Scientist: What surface does this minibinder cover on its target, a bacterial YbgC/FadM family acyl-CoA thioesterase?

The target sequence is MQFRVYYEDTDAGGVVYHGRYLGFFERGRTEYFRERGFSVQELHDEGTIFPVVRMEIDFRYPARLDDLVQVEVEIASVGNTSFTLLQKLIRVTDEKLLSEAKVTLVCVSEEMKPKRLPTWLKELAGGV

The starting binder is DNMRMYLQLVEPGLYIMVLKVGDTYYVEVAKDSQGRKISDFLGWSVKDNVHYATYRDLKGEERTARVRL

Computed backbone of the complex, before any changes:
């Protein structure tokens, strides 16, 4: 998934505020699942919610105003009720790695109680 | 250059966000995984190499949570 860095994402110096990266990575994983047939609406209709329980983000180079960036997503591990994604923010013009994140999500019901991961997610993850 | 951020869910709808810049830590309390500030961060402590954040929850009560760095 590619998108442009806008003024709304940056401080006065044209550098992306670190909190904005949370939104960039969220867009990336949302579209990752959509492309594989699991939109937010379809997950909601199943009564399935994947809240983030933890993120760890490394900042390698600043994202700047007017950069075209791409978010890459990979399933790193799958547990019983939780899974981990590795995400990368890449500047498209020179393929530079700007940031990377380890994101831990848990499968919960509408009552926010942990439940087993859906079968389709385990199948999507393959041999991880 | 040595900049790393941690986001940790501590209760439904509430996260501790830690930005580490070199040896300096900046701590905020956020209402979602988007890092929006909504509650007060009250203090940080270490006991036996375990980090703790004290914060005011959404009901106004003081809480302490372990924070994994």
């Amino acid at each position: 998934m590619q998108f442009r860095v806008y003024y709304e994402d940056t401080d006065a110096g044209g550098v992306v505020y670190h909190g904005r990266y949370l939104g960039f990575f969220e867009r990336g994983r949302t579209e990752y699942f959509r492309e594989r047939g699991f939109s937010v609406q379809e997950l909601h209709d199943e009564g399935t919610i994947f809240p983030v329980v933890r993120m760890e983000i490394d900042f390698r180079y600043p994202a700047r105003l007017d950069d075209l960036v791409q978010v890459e997503v990979e399933i790193a591990s799958v547990g019983n009720t939780s899974f981990t994604l590795l995400q990368k923010l890449i500047r498209v013009t020179d393929e530079k790695l700007l940031s990377e994140a380890k994101v831990t999500l848990v499968c919960v019901s509408e009552e926010m109680k942990p439940k087993r991961l859906p079968t389709w997610l385990k199948e999507l993850a393959g041999g991880v | 250059d040595n900049m790393r951020m941690y986001l940790q869910l501590v209760e439904p709808g509430l996260y501790i966000m830690v930005l580490k810049v070199g040896d300096t830590y900046y701590v905020e309390v956020a209402k979602d995984s988007q890092g929006r500030k909504i509650s007060d961060f009250l203090g940080w402590s270490v006991k036996d190499n375990v980090h703790y954040a004290t914060y005011r929850d959404l009901k106004g009560e003081e809480r302490t949570a372990r924070v994994r760095l």

Colleague: It covers an exposed strand, the neighboring helix and nearby loops, pairing its own first strand with the target's through backbone hydrogen bonds. All structures and binding effects here are computed, not measured.

Scientist: The first variant combines Arg4→Glu and Gln34→Glu. Binder Arg4 forms salt bridges with target Glu56 and Asp58, while Gln34 hydrogen-bonds to target Gly23 and Glu26. What happens?

Colleague: Predicted binding is unchanged, although both glutamates sit near target acids. The original bonds may contribute little. The starting sequence remains the working design, which each variant builds on until one outperforms it.

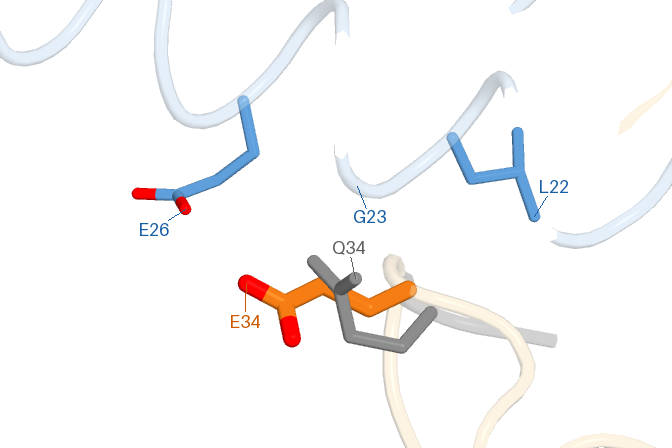
Gln34→Glu, with the old side chain gray, the new one orange, and target Leu22, Gly23 and Glu26 blue. Throughout, dashed lines are the polar contacts of just the one model drawn; only those that persist from model to model count as bonds in the text.

Scientist: What about Ser33→Glu with Gln34→Lys? In that binder loop, Ser33 rests against target Val52.

Colleague: The prediction is level. New salt bridges link Glu33 to target Arg29 and Lys34 to target Glu26, perhaps only repaying the cost of shedding water.

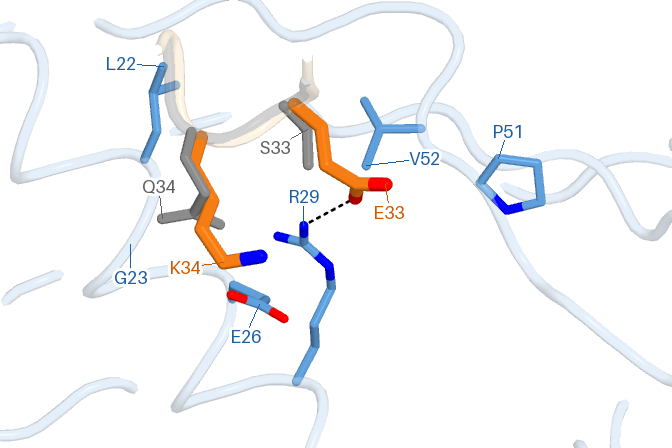
Ser33→Glu and Gln34→Lys near target Glu26, Arg29 and Val52.

Scientist: Binder Met5 nestles among target His18, Leu22, Ile57 and Phe59, and Arg68's backbone hydrogen-bonds to target Arg54. How does Met5→His with Arg68→Gln fare?

Colleague: It comes out far behind in the prediction, with no reliable placement on the target. Polar histidine probably suits that greasy patch poorly, though either mutation could contribute.

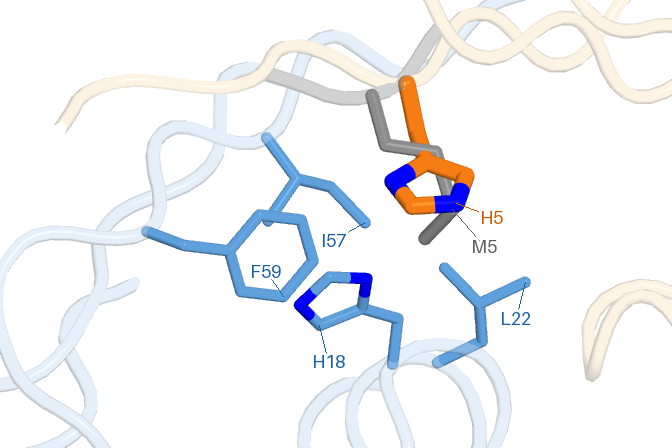
Met5→His with target His18, Leu22, Ile57 and Phe59.

Scientist: And Gln8→Leu, where the binder's first strand hydrogen-bonds to target Arg54?

Colleague: It is expected to neither help nor hurt. Leucine lies against Arg54, and that packing may substitute for the bond.

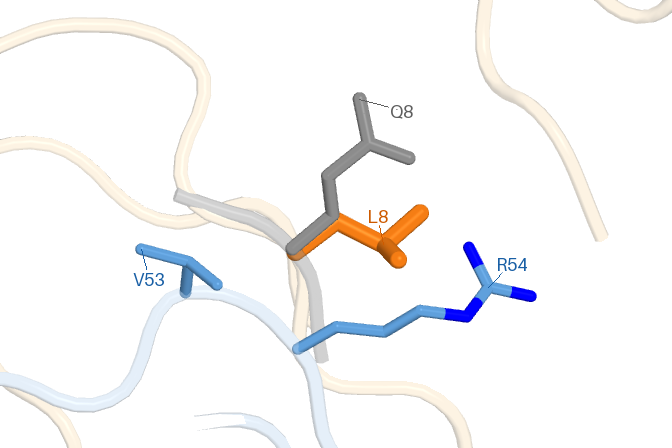
Gln8→Leu beside target Val53 and Arg54.

Scientist: Suppose the same glutamine becomes larger, with Gln8→Trp?

Colleague: Predicted binding is reduced. Tryptophan also contacts target Arg54, but binder Arg68 loses its backbone bond there, suggesting that the bulky ring disturbs the arrangement.

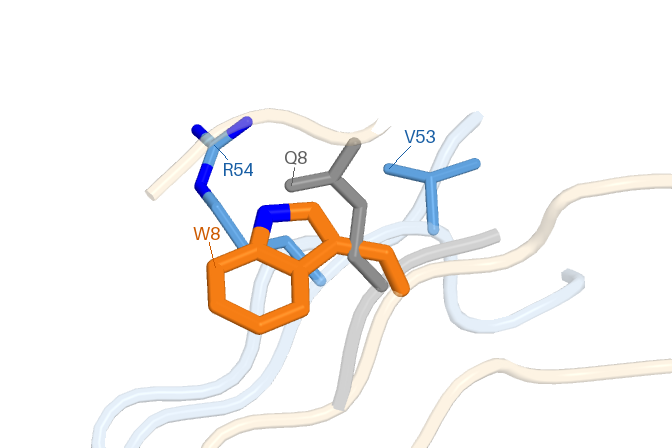
Gln8→Trp beside target Val53 and Arg54.

Scientist: Next is Arg4→Val with Leu19→Phe, replacing the salt-bridging arginine and a second-strand leucine that touches target His18.

Colleague: This variant underperforms in silico. Val4 meets target Glu56 without a salt bridge, and Phe19 keeps the His18 contact. Binder Met5 and Ser33 lose touch with target His18 and Val52, respectively, so disturbed packing may be responsible.

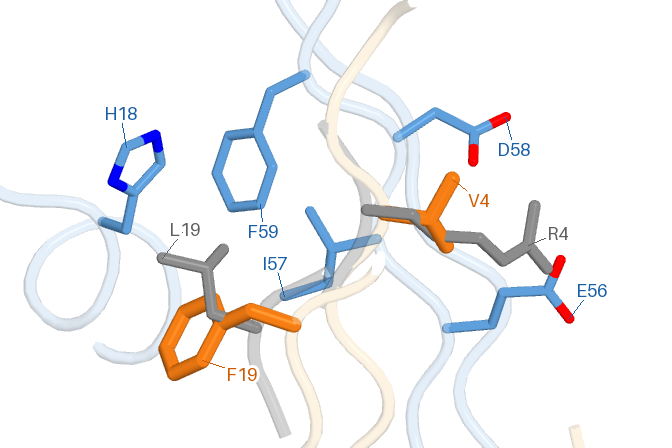
Arg4→Val and Leu19→Phe with target His18, Glu56 and Asp58.

Scientist: What does Ser33→Pro do to the loop lying on target Val52?

Colleague: Predicted binding holds steady. Proline leaves Val52 and only grazes target Leu22, so serine's contact seems to be worth little.

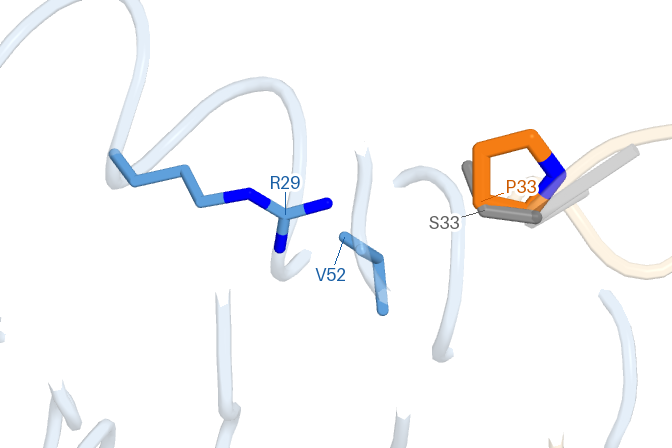
Ser33→Pro near target Arg29 and Val52.

Scientist: First-strand Tyr6 leans on target Glu56. How about Tyr6→Arg?

Colleague: That is predicted to impair binding. Arg6 gains a salt bridge with Glu56 but approaches the target's positive Arg54. Binder Arg4 loses its Glu56 bridge, and Gln8 and Arg68 lose their bonds to Arg54. One new charge pair apparently disrupts a wider network.

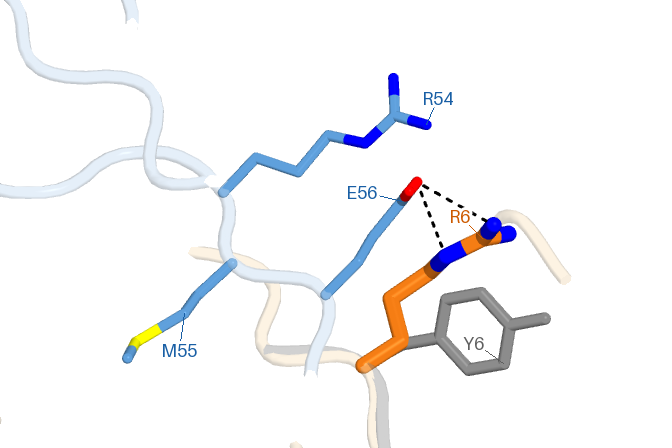
Tyr6→Arg beside target Arg54 and Glu56.

Scientist: Glu28→Asp shortens a third-strand side chain that just brushes target Tyr17. What follows?

Colleague: It comes out ahead in the prediction and becomes the working design. Asp28 has no lasting target contact, and binder Leu7 loses its packing against target Leu22, so the contacts don't explain the gain.

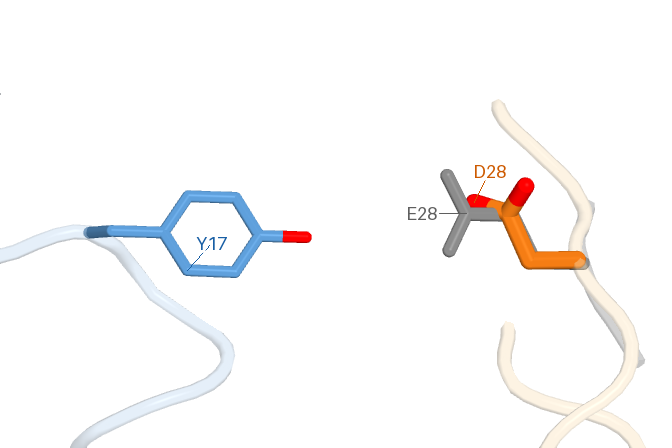
Glu28→Asp near target Tyr17.

Scientist: Now take Asp1→Val with Tyr15→Trp. Binder Asp1 skims target Phe59 and Arg60, while second-strand Tyr15 hydrogen-bonds to the backbone of target Val52.

Colleague: Predicted binding is greatly reduced. Val1 stays peripheral, and Trp15 trades the bond for packing against target Val52 and Val53. Binder Met5, Leu19 and Ser33 all lose some packing. The larger ring may shift the interface, but its effect isn't isolated.

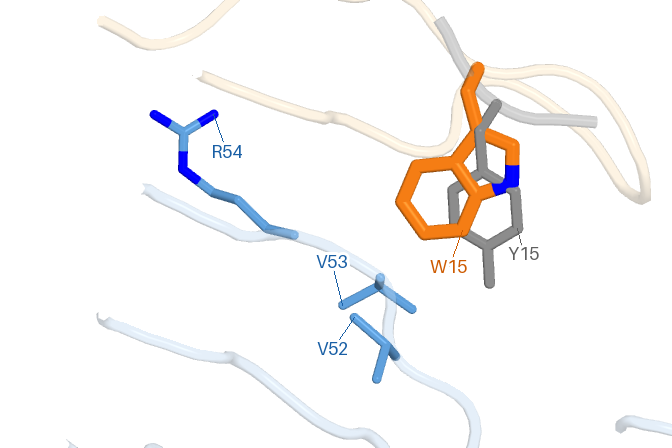
Tyr15→Trp with target Val52, Val53 and Arg54.

Scientist: And Leu9→Gln with Val21→Asp? Binder Leu9 meets target Val53 through packing and a backbone bond, while second-strand Val21 has no stable target contact.

Colleague: The pair is predicted to improve binding, and both join the working design. Gln9 keeps leucine's contacts, Asp21 stays off the target, and binder Gln34 loses its bond to target Glu26. None of that accounts for the gain.

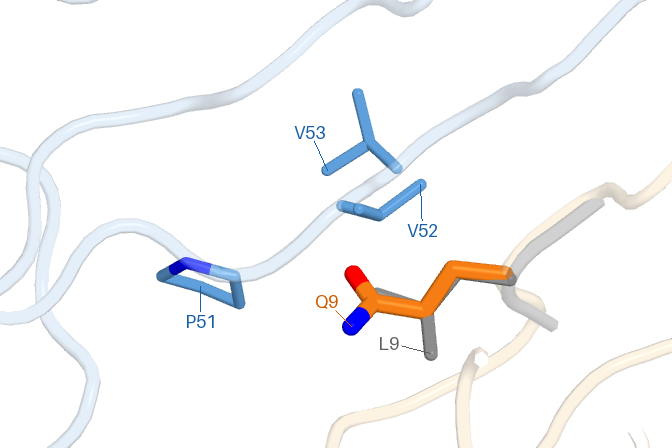
Leu9→Gln beside target Pro51, Val52 and Val53.

Scientist: What if Gln9→Leu alone restores the original residue against target Val53?

Colleague: Predicted binding is unchanged, as are its contacts. Either residue supplies the backbone bond, which points to Asp21 as the likely source of the preceding gain. Gln9 stays.

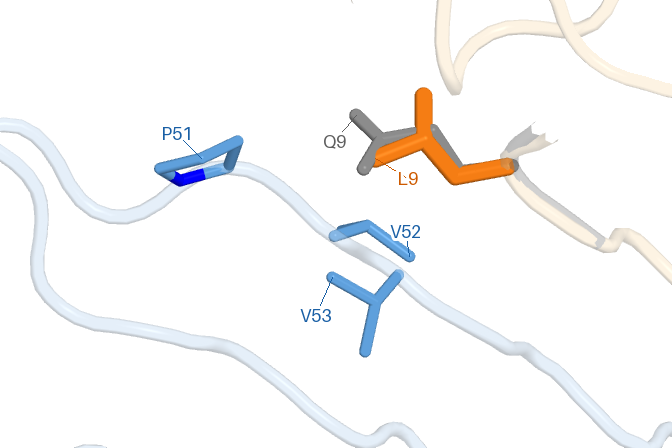
Gln9→Leu beside target Pro51, Val52 and Val53.

Scientist: Consider Tyr26→Gln in the third strand, with Ser33→Ala and Ile38→Pro in loop positions. Only Ser33 consistently touches the target, at Val52.

Colleague: This variant outperforms the working design in silico, and all three mutations carry forward. Ala33 still meets Val52, the other two remain off the interface, and binder Arg68 now packs against target Arg54 despite their like charges. This comparison alone can't divide the credit.

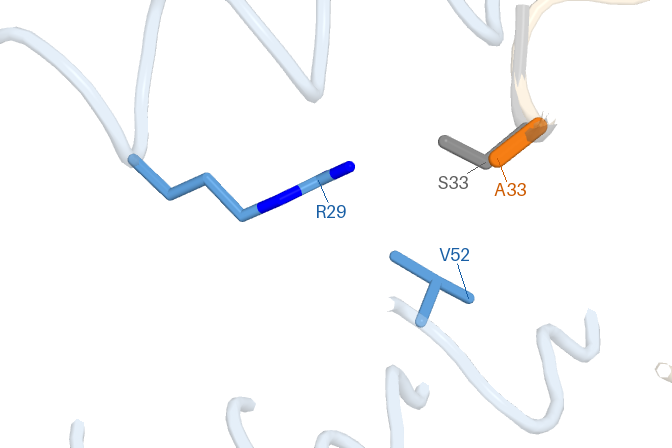
Ser33→Ala near target Arg29 and Val52.

Scientist: Then what does Ala33→Ser do by itself, at that Val52 contact?

Colleague: It is expected to hurt severely, so alanine matters in this background. Serine still touches Val52, but a small nonpolar side chain may suit it better. Earlier, neither charged glutamate nor proline, which lost that contact, offered an advantage over serine.

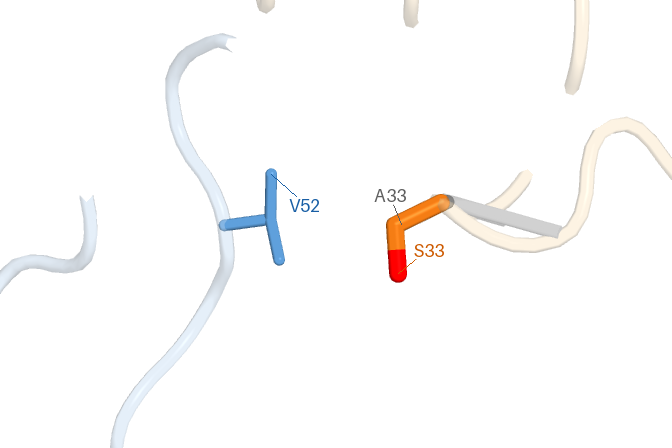
Ala33→Ser against target Val52.

Scientist: How about Tyr6→Ile with Leu69→Tyr? Binder Tyr6 lies on target Glu56, and terminal Leu69 scarcely reaches target Arg54.

Colleague: They come out far behind in the prediction. Both replacements keep similar contacts, though binder Arg68 stops packing against Arg54. Since both variants replacing Tyr6 underperform, its ring may matter, but Tyr69 could share the blame.

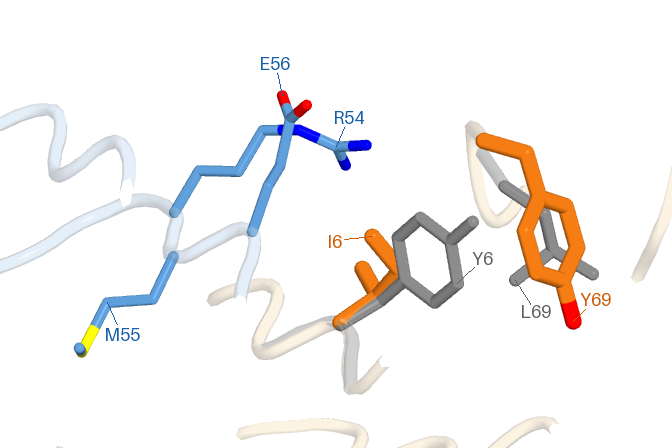
Tyr6→Ile and Leu69→Tyr with target Arg54, Met55 and Glu56.

Scientist: And Met5→Asn alone, in the target patch around Leu22, Ile57 and Phe59?

Colleague: Predicted binding is sharply reduced, and no dependable bound arrangement emerges. As with histidine, a polar side chain probably cannot replace methionine's flexible, hydrophobic packing.

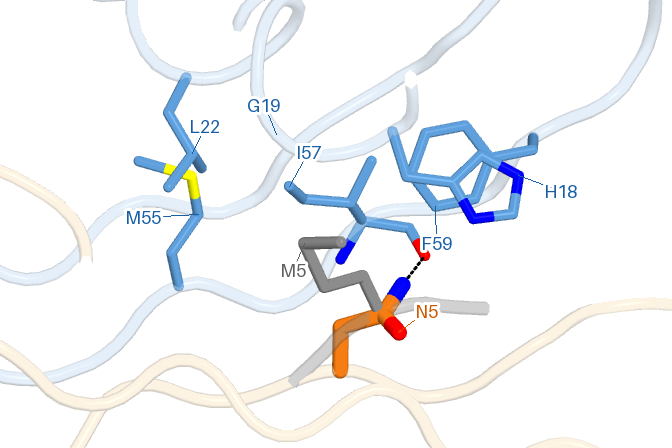
Met5→Asn with target His18, Leu22, Ile57 and Phe59.

Scientist: What about Asp28→Ser with Ala33→Ser? Binder Asp28 has no regular target partner, while Ala33 touches target Val52.

Colleague: The pair underperforms in silico, with contacts at both positions unchanged. That fits a preference for Ala33, leaving Ser28's own effect uncertain.

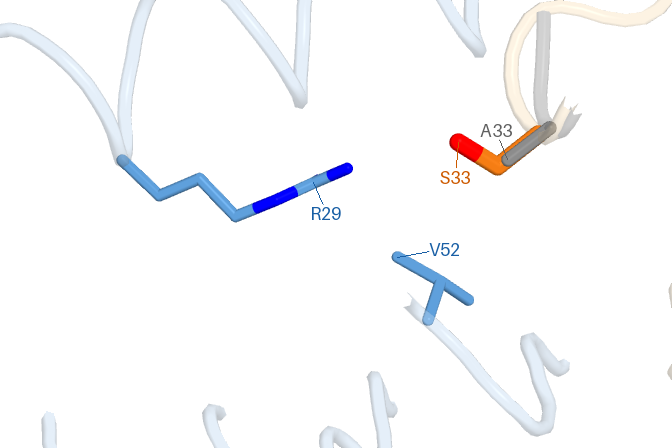
Ala33→Ser near target Arg29 and Val52.

Scientist: Take Gln8→Glu, Gly13→Asn and Gln34→Leu together. Binder Gln8 bonds to target Arg54, loop residue Gly13 has no persistent contact, and Gln34 now rests on target Glu26.

Colleague: They are predicted to impair binding greatly. Glu8 forms a salt bridge with Arg54, Leu34 stays against Glu26, and Asn13 remains off the target. Binder Pro12 loses contact with target Met112, so replacing the adjacent glycine may reshape the loop, although no single mutation can be blamed.

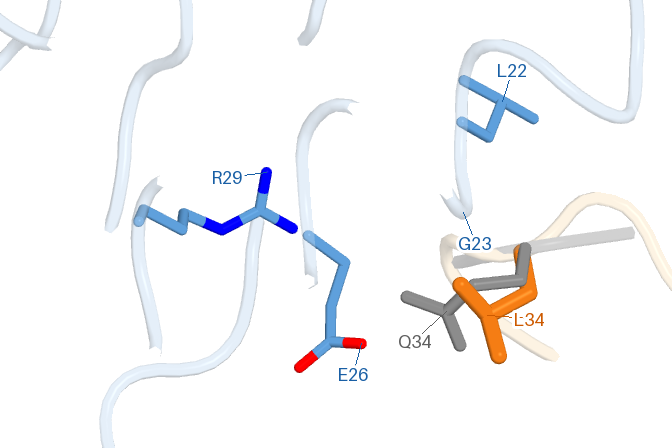
Gln34→Leu near target Leu22, Gly23, Glu26 and Arg29.

Scientist: Which design is best overall?

Colleague: The one carrying Leu9→Gln, Val21→Asp, Tyr26→Gln, Glu28→Asp, Ser33→Ala and Ile38→Pro. It comes out far ahead of the start in the prediction, with a confidently modelled interface.

Its sequence is DNMRMYLQQVEPGLYIMVLKDGDTYQVDVAKDAQGRKPSDFLGWSVKDNVHYATYRDLKGEERTARVRL

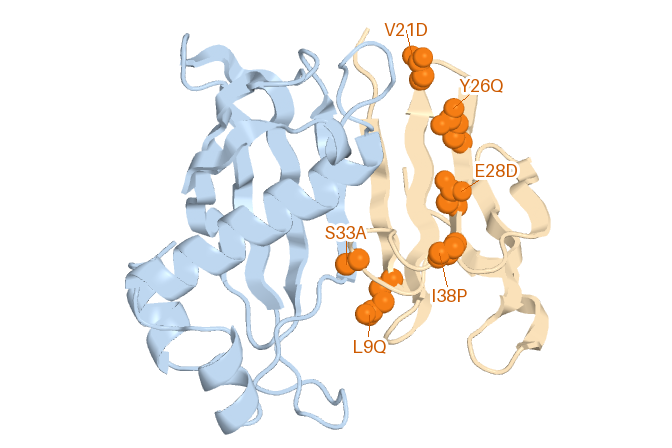
The final complex, with the target pale blue, the binder pale orange and the changed side chains as orange spheres.

Scientist: So what does this target want from a binder?

Colleague: The predictions favor a paired strand, with the backbones of binder positions 3, 5, 7 and 9 bonded to target Phe59, Ile57, Met55 and Val53. The clearest side-chain preferences are hydrophobic Met5, between the target's helix and strand, and small, nonpolar Ala33 against target Val52.

They also favor keeping Tyr6 on target Glu56 and, less certainly, Tyr15's hydrogen bond, Leu19 against target His18 and flexible Gly13. Binder Asp28 and probably Asp21 are expected to help without steady target contacts. Positions 8 and 9 accept glutamine or leucine.

The predictions discourage polar residues at position 5, arginine at 6 and tryptophan at 8. No variant with an added salt bridge comes out ahead, so preserving the packing and the hydrogen bonds around target Arg54 looks more useful than matching the target's charges.